Interviewer: The target is a bacterial DUF4160 domain-containing protein, or possibly one domain of it: MPTVLREKGFRFYFYSHEPNEPPHVHVDKGGASAKFWLQTGGVASATGFSAHDLTALHRLVRERRMKLLEAWHDFFGT

The starting binder is a 122-residue nanobody: AVQLQASGGGFVQPGGSLRLSCAASGFAVSNAYTGWFRQAPGKEREFVSAIGFSGRFTYYADSVKGRFTISRDNSKNTVYLQMNSLRAEDTATYYCAARLRGTAYEDGYAYWGQGTQVTVSS

This is the structural model for those sequences.
């Protein structure tokens, strides 16, 4: 899966198993991973992050949400 | 009929440059997510670079980032891959492929060009 954004050690990428999933982004750092809904900025799942890293990640997703949402539609053609 | 035609391959010494072209017919490249892939003998095909539907977002494999640049010219209906600082490990057959607007991502790239050979050796 191609990397959409690398920032503060987080790697963001798009991946979708199913047609018509709402816009979302996958994030990894080391062995930790997460999925965020781009329409709300809310977390869908997260595993392996420290509390500090997860807090930083939530903030970064909020700050980058509109750019990531534009990139999602540009990636999937929606 | 949808077609993609890759060209611009050749023999080059390490450190050299080549520009690959992927000319499309039967669809507008501005309505496609277009990618470059490569395959060396005995290895699986691997992702190299891609450009999104708008042309504003580009993607690179880590192994080529900083050396390769993908671009698109809508007026010529062509996607390019500028390959600089070539290394022996870049030797492969290079393919372009497209996913059209309105098709499902999970169906993958529906259209593939014939490959163009890139050989990097001293």
């Amino acid at each position: 899966m191609p990397t959409v954004l690398r920032e503060k050690g987080f790697r963001f990428y798009f991946y979708s198993h199913e047609p018509n999933e709402p816009p979302h982004v996958h994030v990894d750092k080391g062995g930790a991973s997460a999925k965020f809904w781009l329409q709300t900025g809310g977390v869908a799942s997260a595993t392996g992050f420290s509390a500090h890293d997860l807090t930083a990640l939530h903030r970064l997703v909020r700050e980058r949400r509109m750019k990531l949402l534009e990139a999602w539609h540009d990636f999937f053609g929606t | 009929a949808v077609q993609l035609q890759a060209s611009g391959g050749g023999f080059v010494q390490p450190g050299g440059s080549l520009r690959l072209s992927c000319a499309a017919s039967g669809f507008a490249v501005s309505n496609a997510y277009t990618g470059w892939f490569r395959q060396a003998p005995g290895k699986e095909r691997e992702f190299v670079s891609a450009i999104g539907f708008s042309g504003r977002f580009t993607y690179y494999a880590d192994s080529v980032k900083g050396r390769f640049t993908i671009s698109r010219d809508n007026s010529k209906n062509t996607v390019y891959l500028q390959m600089n600082s070539l290394r022996a490990e870049d030797t492969a057959t290079y393919y372009c492929a497209a996913r059209l607007r309105g098709t499902a991502y999970e169906d993958g790239y529906a259209y593939w060009g014939q490959g163009t050979q890139v050989t990097v050796s001293s």

Where do they meet?

Designer: All structures and outcomes here are computed, and none comes from a binding measurement. Numbering is sequential along each chain, not by an antibody scheme. The site combines the target's C-terminal helix, including E70, D74 and F75, with its N-terminal residues P2, V4 and R6. The binder's CDR2 supplies much of the interface through F53, S54, R56, F57 and Y59, with CDR1, CDR3 and framework residues alongside.

Interviewer: With that as the working design, what happens to affinity when R56F/Y105F is introduced?

Designer: Predicted affinity falls. Binder R56 forms a salt bridge with target E70, which phenylalanine cannot do, and Y105 in CDR3 rests against target F75 and F76. The mutant's placement is uncertain, and neither substitution can be blamed alone.

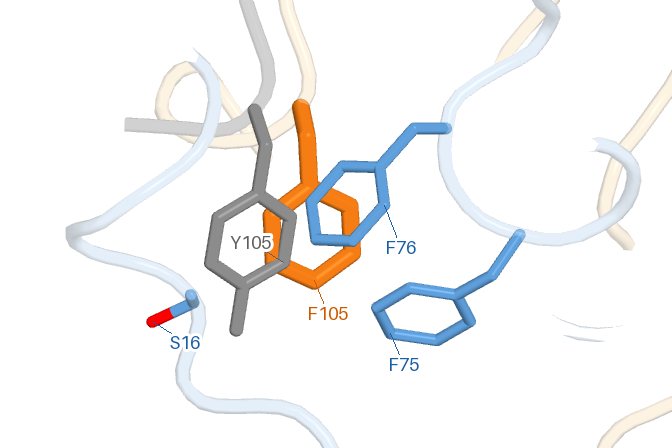
Y105F near target S16, F75 and F76, with the old side chain gray, the new one orange and target residues blue. These views use one predicted model apiece and draw its polar contacts as dashes; only those that persist from model to model count as bonds in the text.

Interviewer: Would F57Y bind more weakly than the working design, or more strongly?

Designer: Much more weakly, by prediction. Binder F57 lies along the target helix against K67, E70, A71 and D74. No reliable arrangement emerges for the mutant, but this snug spot may leave no room for an added hydroxyl.

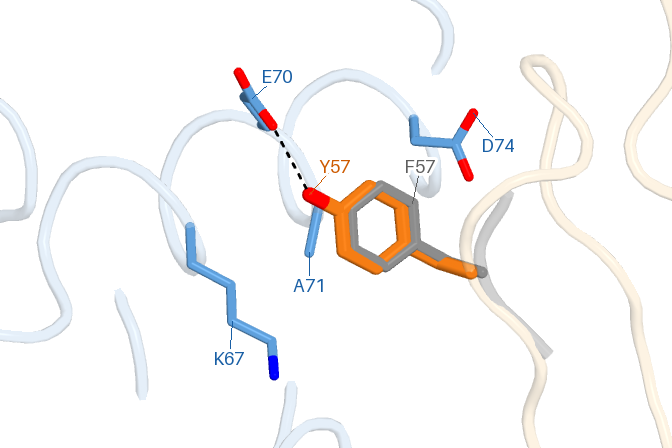
F57Y beside target K67, E70, A71 and D74.

Interviewer: What is the expected outcome of Y59F?

Designer: Binding is expected to diminish. Binder Y59 sits against target P2, V4 and F75. Phenylalanine keeps the ring and drops the hydroxyl, so those nonpolar contacts don't explain the loss, and the mutant's own contacts are uncertain.

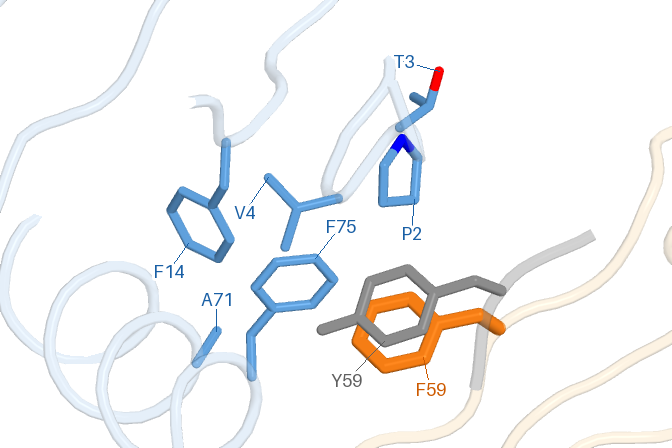
Y59F among target P2, V4, F14, A71 and F75.

Interviewer: What happens to affinity with F53A?

Designer: Predicted affinity falls sharply. Binder F53 makes backbone hydrogen bonding with target D74 and leans on target F75 and G77. Alanine has the same backbone, so the missing ring probably matters, though the mutant cannot be placed with confidence.

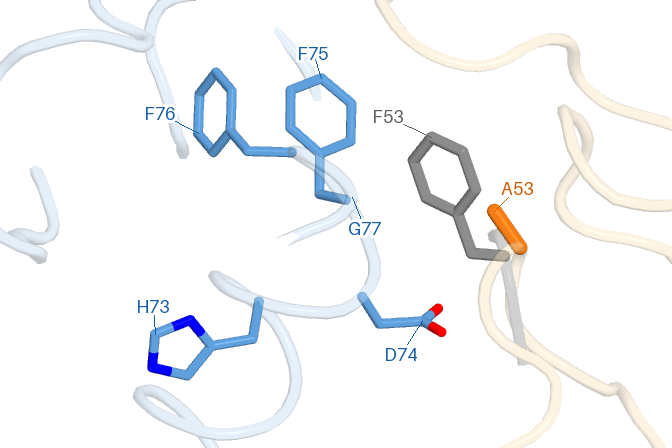
F53A near target D74, F75 and G77.

Interviewer: Would F53L bind more weakly or more strongly?

Designer: Much more weakly, the prediction says, again without a dependable structure. Leucine is hydrophobic too, which suggests that this end of the target helix calls for the size or flat face of the ring.

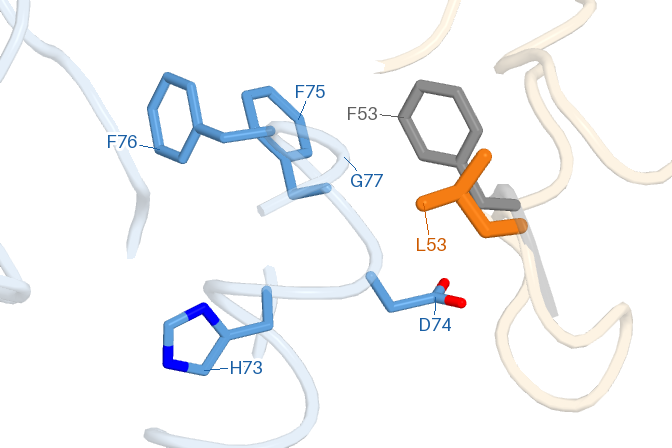
F53L laid onto the earlier design's pose, near target D74, F75 and G77.

Interviewer: What should we expect from Y59W?

Designer: Probably diminished binding, as modelled. Tryptophan may be too bulky for the space tyrosine occupies between target P2, V4 and F75, although where it would settle is unclear.

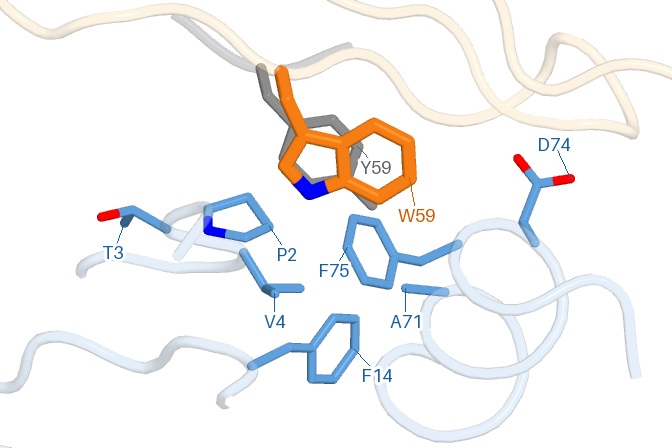
Y59W among target P2, V4, F14 and F75.

Interviewer: What does R56S do to affinity?

Designer: Computed affinity falls. Serine is short and neutral, so it cannot replace the salt bridge to target E70. The geometry is unresolved, but losing that charge pair would fit both this result and R56F/Y105F.

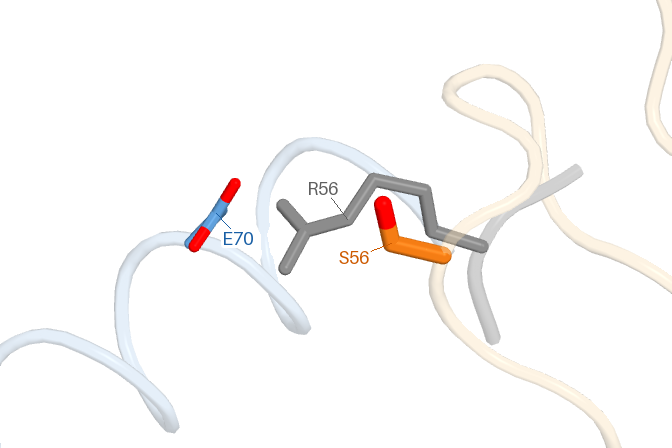
R56S opposite target E70.

Interviewer: Would Y105F/E106P be a weaker or a stronger binder?

Designer: Weaker, according to the prediction. Binder Y105 contacts target F75 and F76, while binder E106 only grazes the target loop from S16 to P19. The lost hydroxyl, the lost charge or proline's constraint on CDR3 could be responsible, and there is no trustworthy pose to consult.

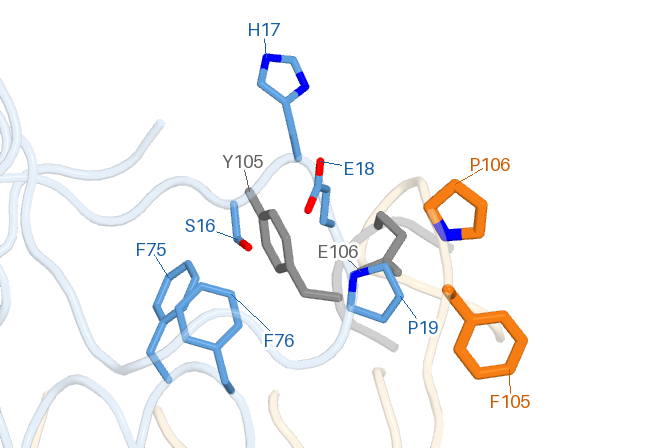
Y105F/E106P laid onto the earlier design's pose, near target S16 to P19, F75 and F76.

Interviewer: What is the expected outcome of S54F?

Designer: Greatly diminished binding is predicted. Binder S54 hydrogen-bonds to target D74. Phenylalanine removes the hydroxyl and probably crowds this close polar contact, though the mutant's position is uncertain.

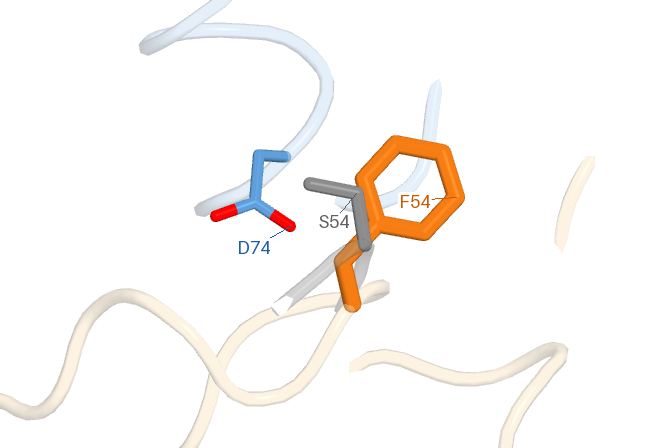
S54F beside target D74.

Interviewer: What happens to affinity when G52K is introduced?

Designer: Modelled affinity drops steeply. Binder G52 just brushes target D74. No clear complex emerges with lysine, and I infer that a long side chain doesn't fit here, even one opposite in charge to the aspartate.

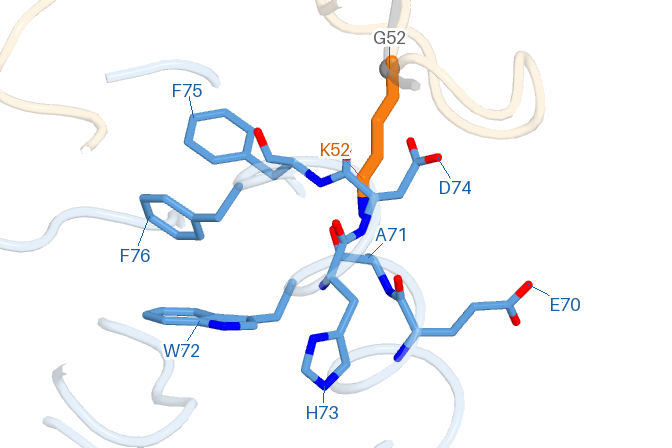
G52K laid onto the earlier design's pose, along target E70 to F76.

Interviewer: Would Y33A/R101Q bind more weakly or more strongly?

Designer: Far more weakly, as computed. Binder Y33, in CDR1, rests on target F75, and binder R101 makes only glancing contact with target G77. With two changes and no reliable placement, the cause stays open. The starting sequence remains the working design.

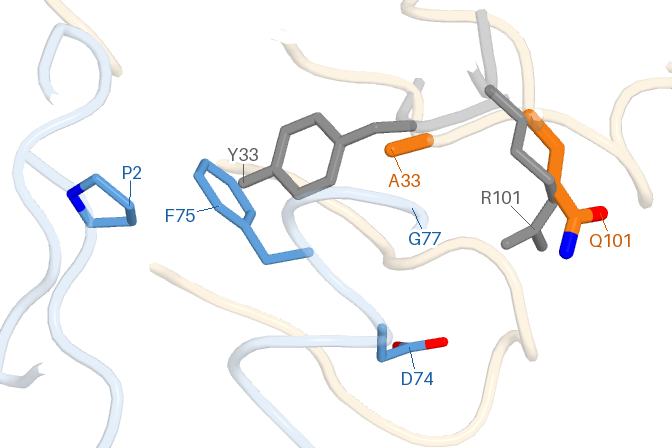
Y33A/R101Q near target P2, D74, F75 and G77.

Interviewer: What should we expect from Y33A/Y109F?

Designer: Improved binding is predicted, and this becomes the working design. Binder A33 hardly reaches target D74 and F75, while F109 in CDR3 settles against target F75, where Y109 had no consistent target contact.

The whole binder shifts. Its F47 gains target F75, and its Y59 gains target F14 and a hydrogen bond to the backbone of target A71. Binder F53 and Y105 lose contact with target F75. Removing one ring may let others regroup around that phenylalanine, but the credit belongs to the pair of substitutions.

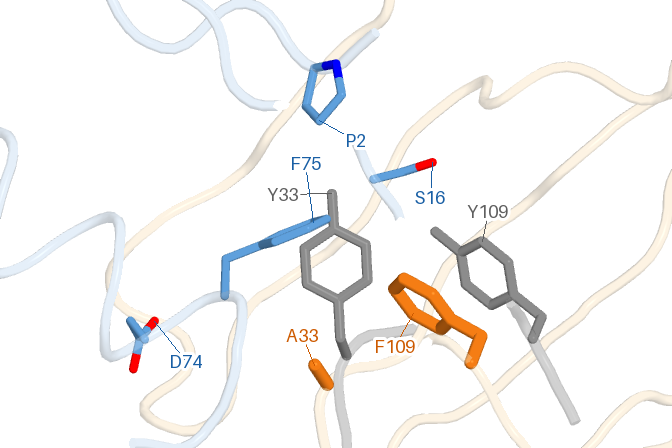
Y33A/Y109F near target P2, S16, D74 and F75.

Interviewer: What happens to affinity with F53A in this new background?

Designer: Predicted affinity again falls sharply. Here binder F53 keeps a backbone-to-backbone hydrogen bond with target D74 and lies against target G77. The mutant has no dependable pose. Since the ring seems to matter even without contacting target F75, it may also help shape CDR2.

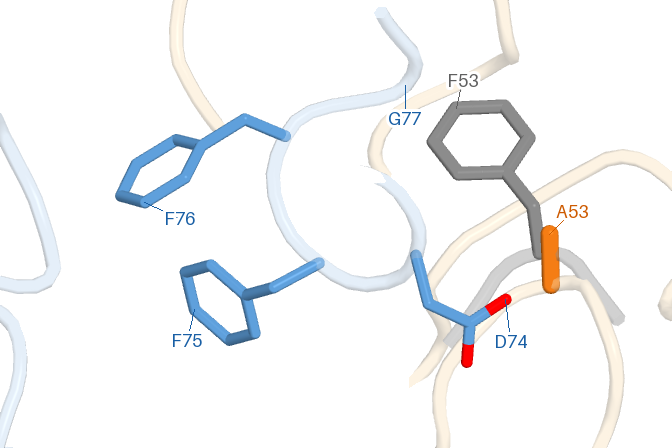
F53A near target D74, F75, F76 and G77.

Interviewer: Would D107R bind more weakly or more strongly?

Designer: More strongly, by prediction, so it joins the working design. Binder D107 in CDR3 has no lasting target contact, whereas arginine lies against target H17. Its longer reach probably helps, though the charge reversal could contribute too.

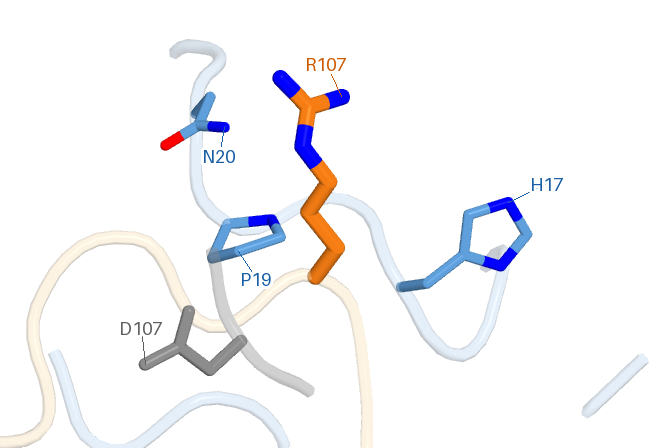
D107R near target H17, P19 and N20.

Interviewer: What is the expected outcome of S54D/G108Y?

Designer: Binding is expected to diminish greatly. Binder D54 retains a backbone hydrogen bond with target D74 but brings like charges together, and the salt bridge from binder R56 to target E70 disappears. There are gains: binder Y108 rests on target H17, which G108 only skimmed, and binder F53 and Y59 add hydrogen bonds to target D74. Repulsion plausibly outweighs these, but neither substitution is tested alone.

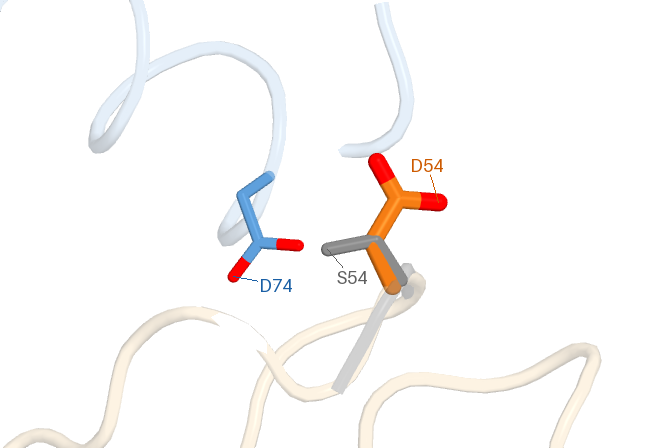
S54D beside target D74.

Interviewer: What does Y59T do to affinity?

Designer: Computed affinity falls a long way. Binder Y59 now contacts target P2, F14 and F75 and hydrogen-bonds to the backbone of target A71 and F75. Threonine touches target P2, T3, V4 and F75 but loses F14 and those bonds.

Binder F57 gains target F75, while binder F47 and F109 lose it, and binder Y60 loses its backbone pairing with target T3. A ring at position 59 seems to support the surrounding interface.

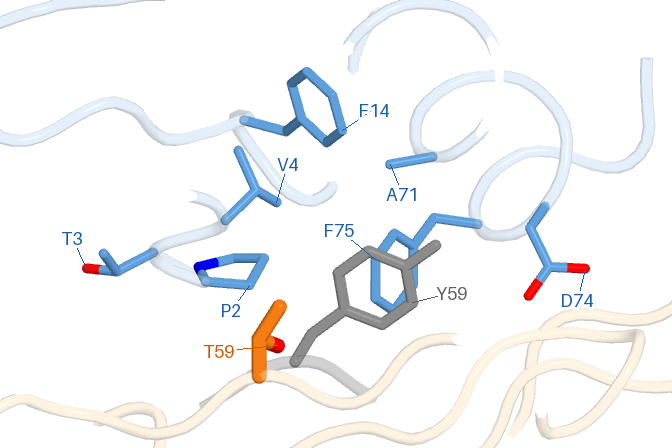
Y59T among target P2, T3, V4, F14 and F75.

Interviewer: Would Y59F bind more weakly than the present working design, or more strongly?

Designer: More strongly, the prediction says, and it is carried forward. Phenylalanine gives up tyrosine's hydrogen bonds but keeps target P2, F14 and F75 and adds nonpolar contact with target V4 and A71. Binder F53 and F57 also gain backbone hydrogen bonds with target D74.

The same substitution is unfavorable in the starting design. Perhaps the shifted binder seats this ring in a more hydrophobic pocket, where it fits better without the hydroxyl.

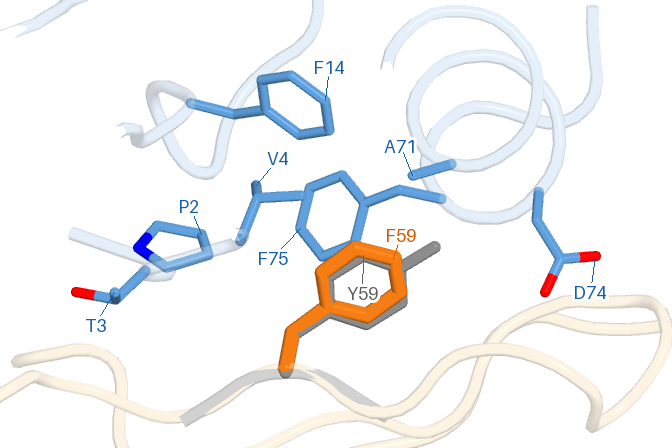
Y59F among target P2, V4, F14, A71 and F75.

Interviewer: What should we expect from F53H?

Designer: Diminished binding is predicted. Histidine preserves the backbone hydrogen bonding with target D74, but it leans on that residue instead of target F75, F76 and G77, which binder F53 contacts in this design. Binder R101 gains target G77, while binder R99 loses its hydrogen bond to the backbone of target F75. A smaller, more polar ring apparently covers the helix end less well.

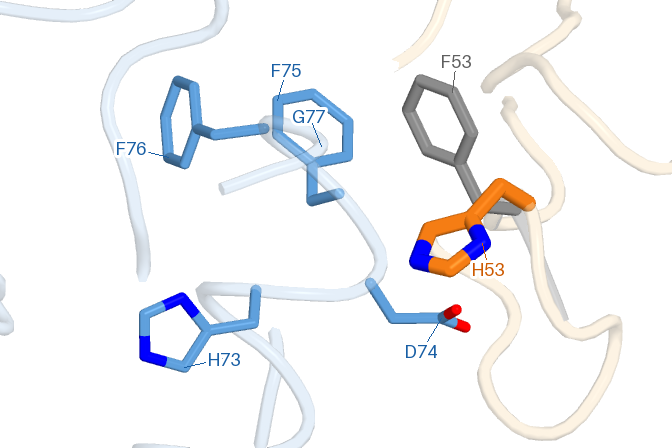
F53H near target D74, F75, F76 and G77.

Interviewer: Which design is best overall?

Designer: The one carrying Y33A/Y59F/D107R/Y109F. It is predicted to bind far better than the start, with moderate confidence in the modelled interface. Its sequence is: AVQLQASGGGFVQPGGSLRLSCAASGFAVSNAATGWFRQAPGKEREFVSAIGFSGRFTFYADSVKGRFTISRDNSKNTVYLQMNSLRAEDTATYYCAARLRGTAYERGFAYWGQGTQVTVSS

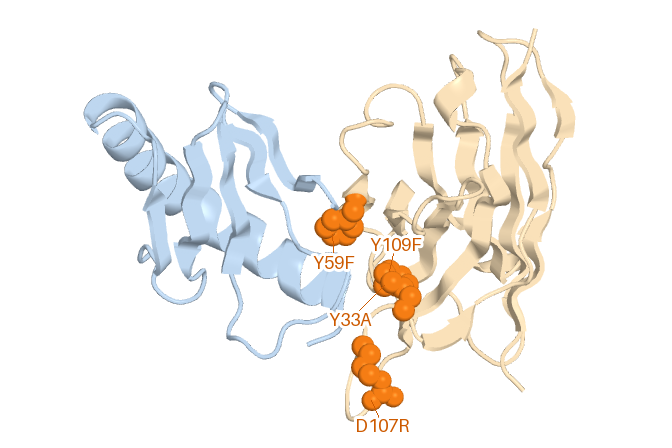
The whole final complex, with the target pale blue, the binder pale orange and side chains that differ from the start as orange spheres.

Interviewer: So what does this target want from a binder?

Designer: The predictions favor a cluster of nonpolar rings around target F75, supplied by binder F47, F53, F59 and F109, with F109 arriving together with a small alanine at 33. Phenylalanine at 59 also reaches the target's N-terminal residues, but it is favored over tyrosine only after the other retained substitutions are in place.

Along the target helix, they favor binder glycine at 52, phenylalanine at 53 and 57, serine at 54 to hydrogen-bond with target D74, and arginine at 56 to pair with target E70. Arginine at binder 107 extends the interface to target H17. Binder Y60, D62 and R99 add polar contacts, though no substitution tests them.

They disfavor replacing binder F53, adding bulk at 52 or 54, adding a hydroxyl at 57, removing the charge at 56, and putting threonine or tryptophan at 59. A negative charge next to target D74 is probably also best avoided.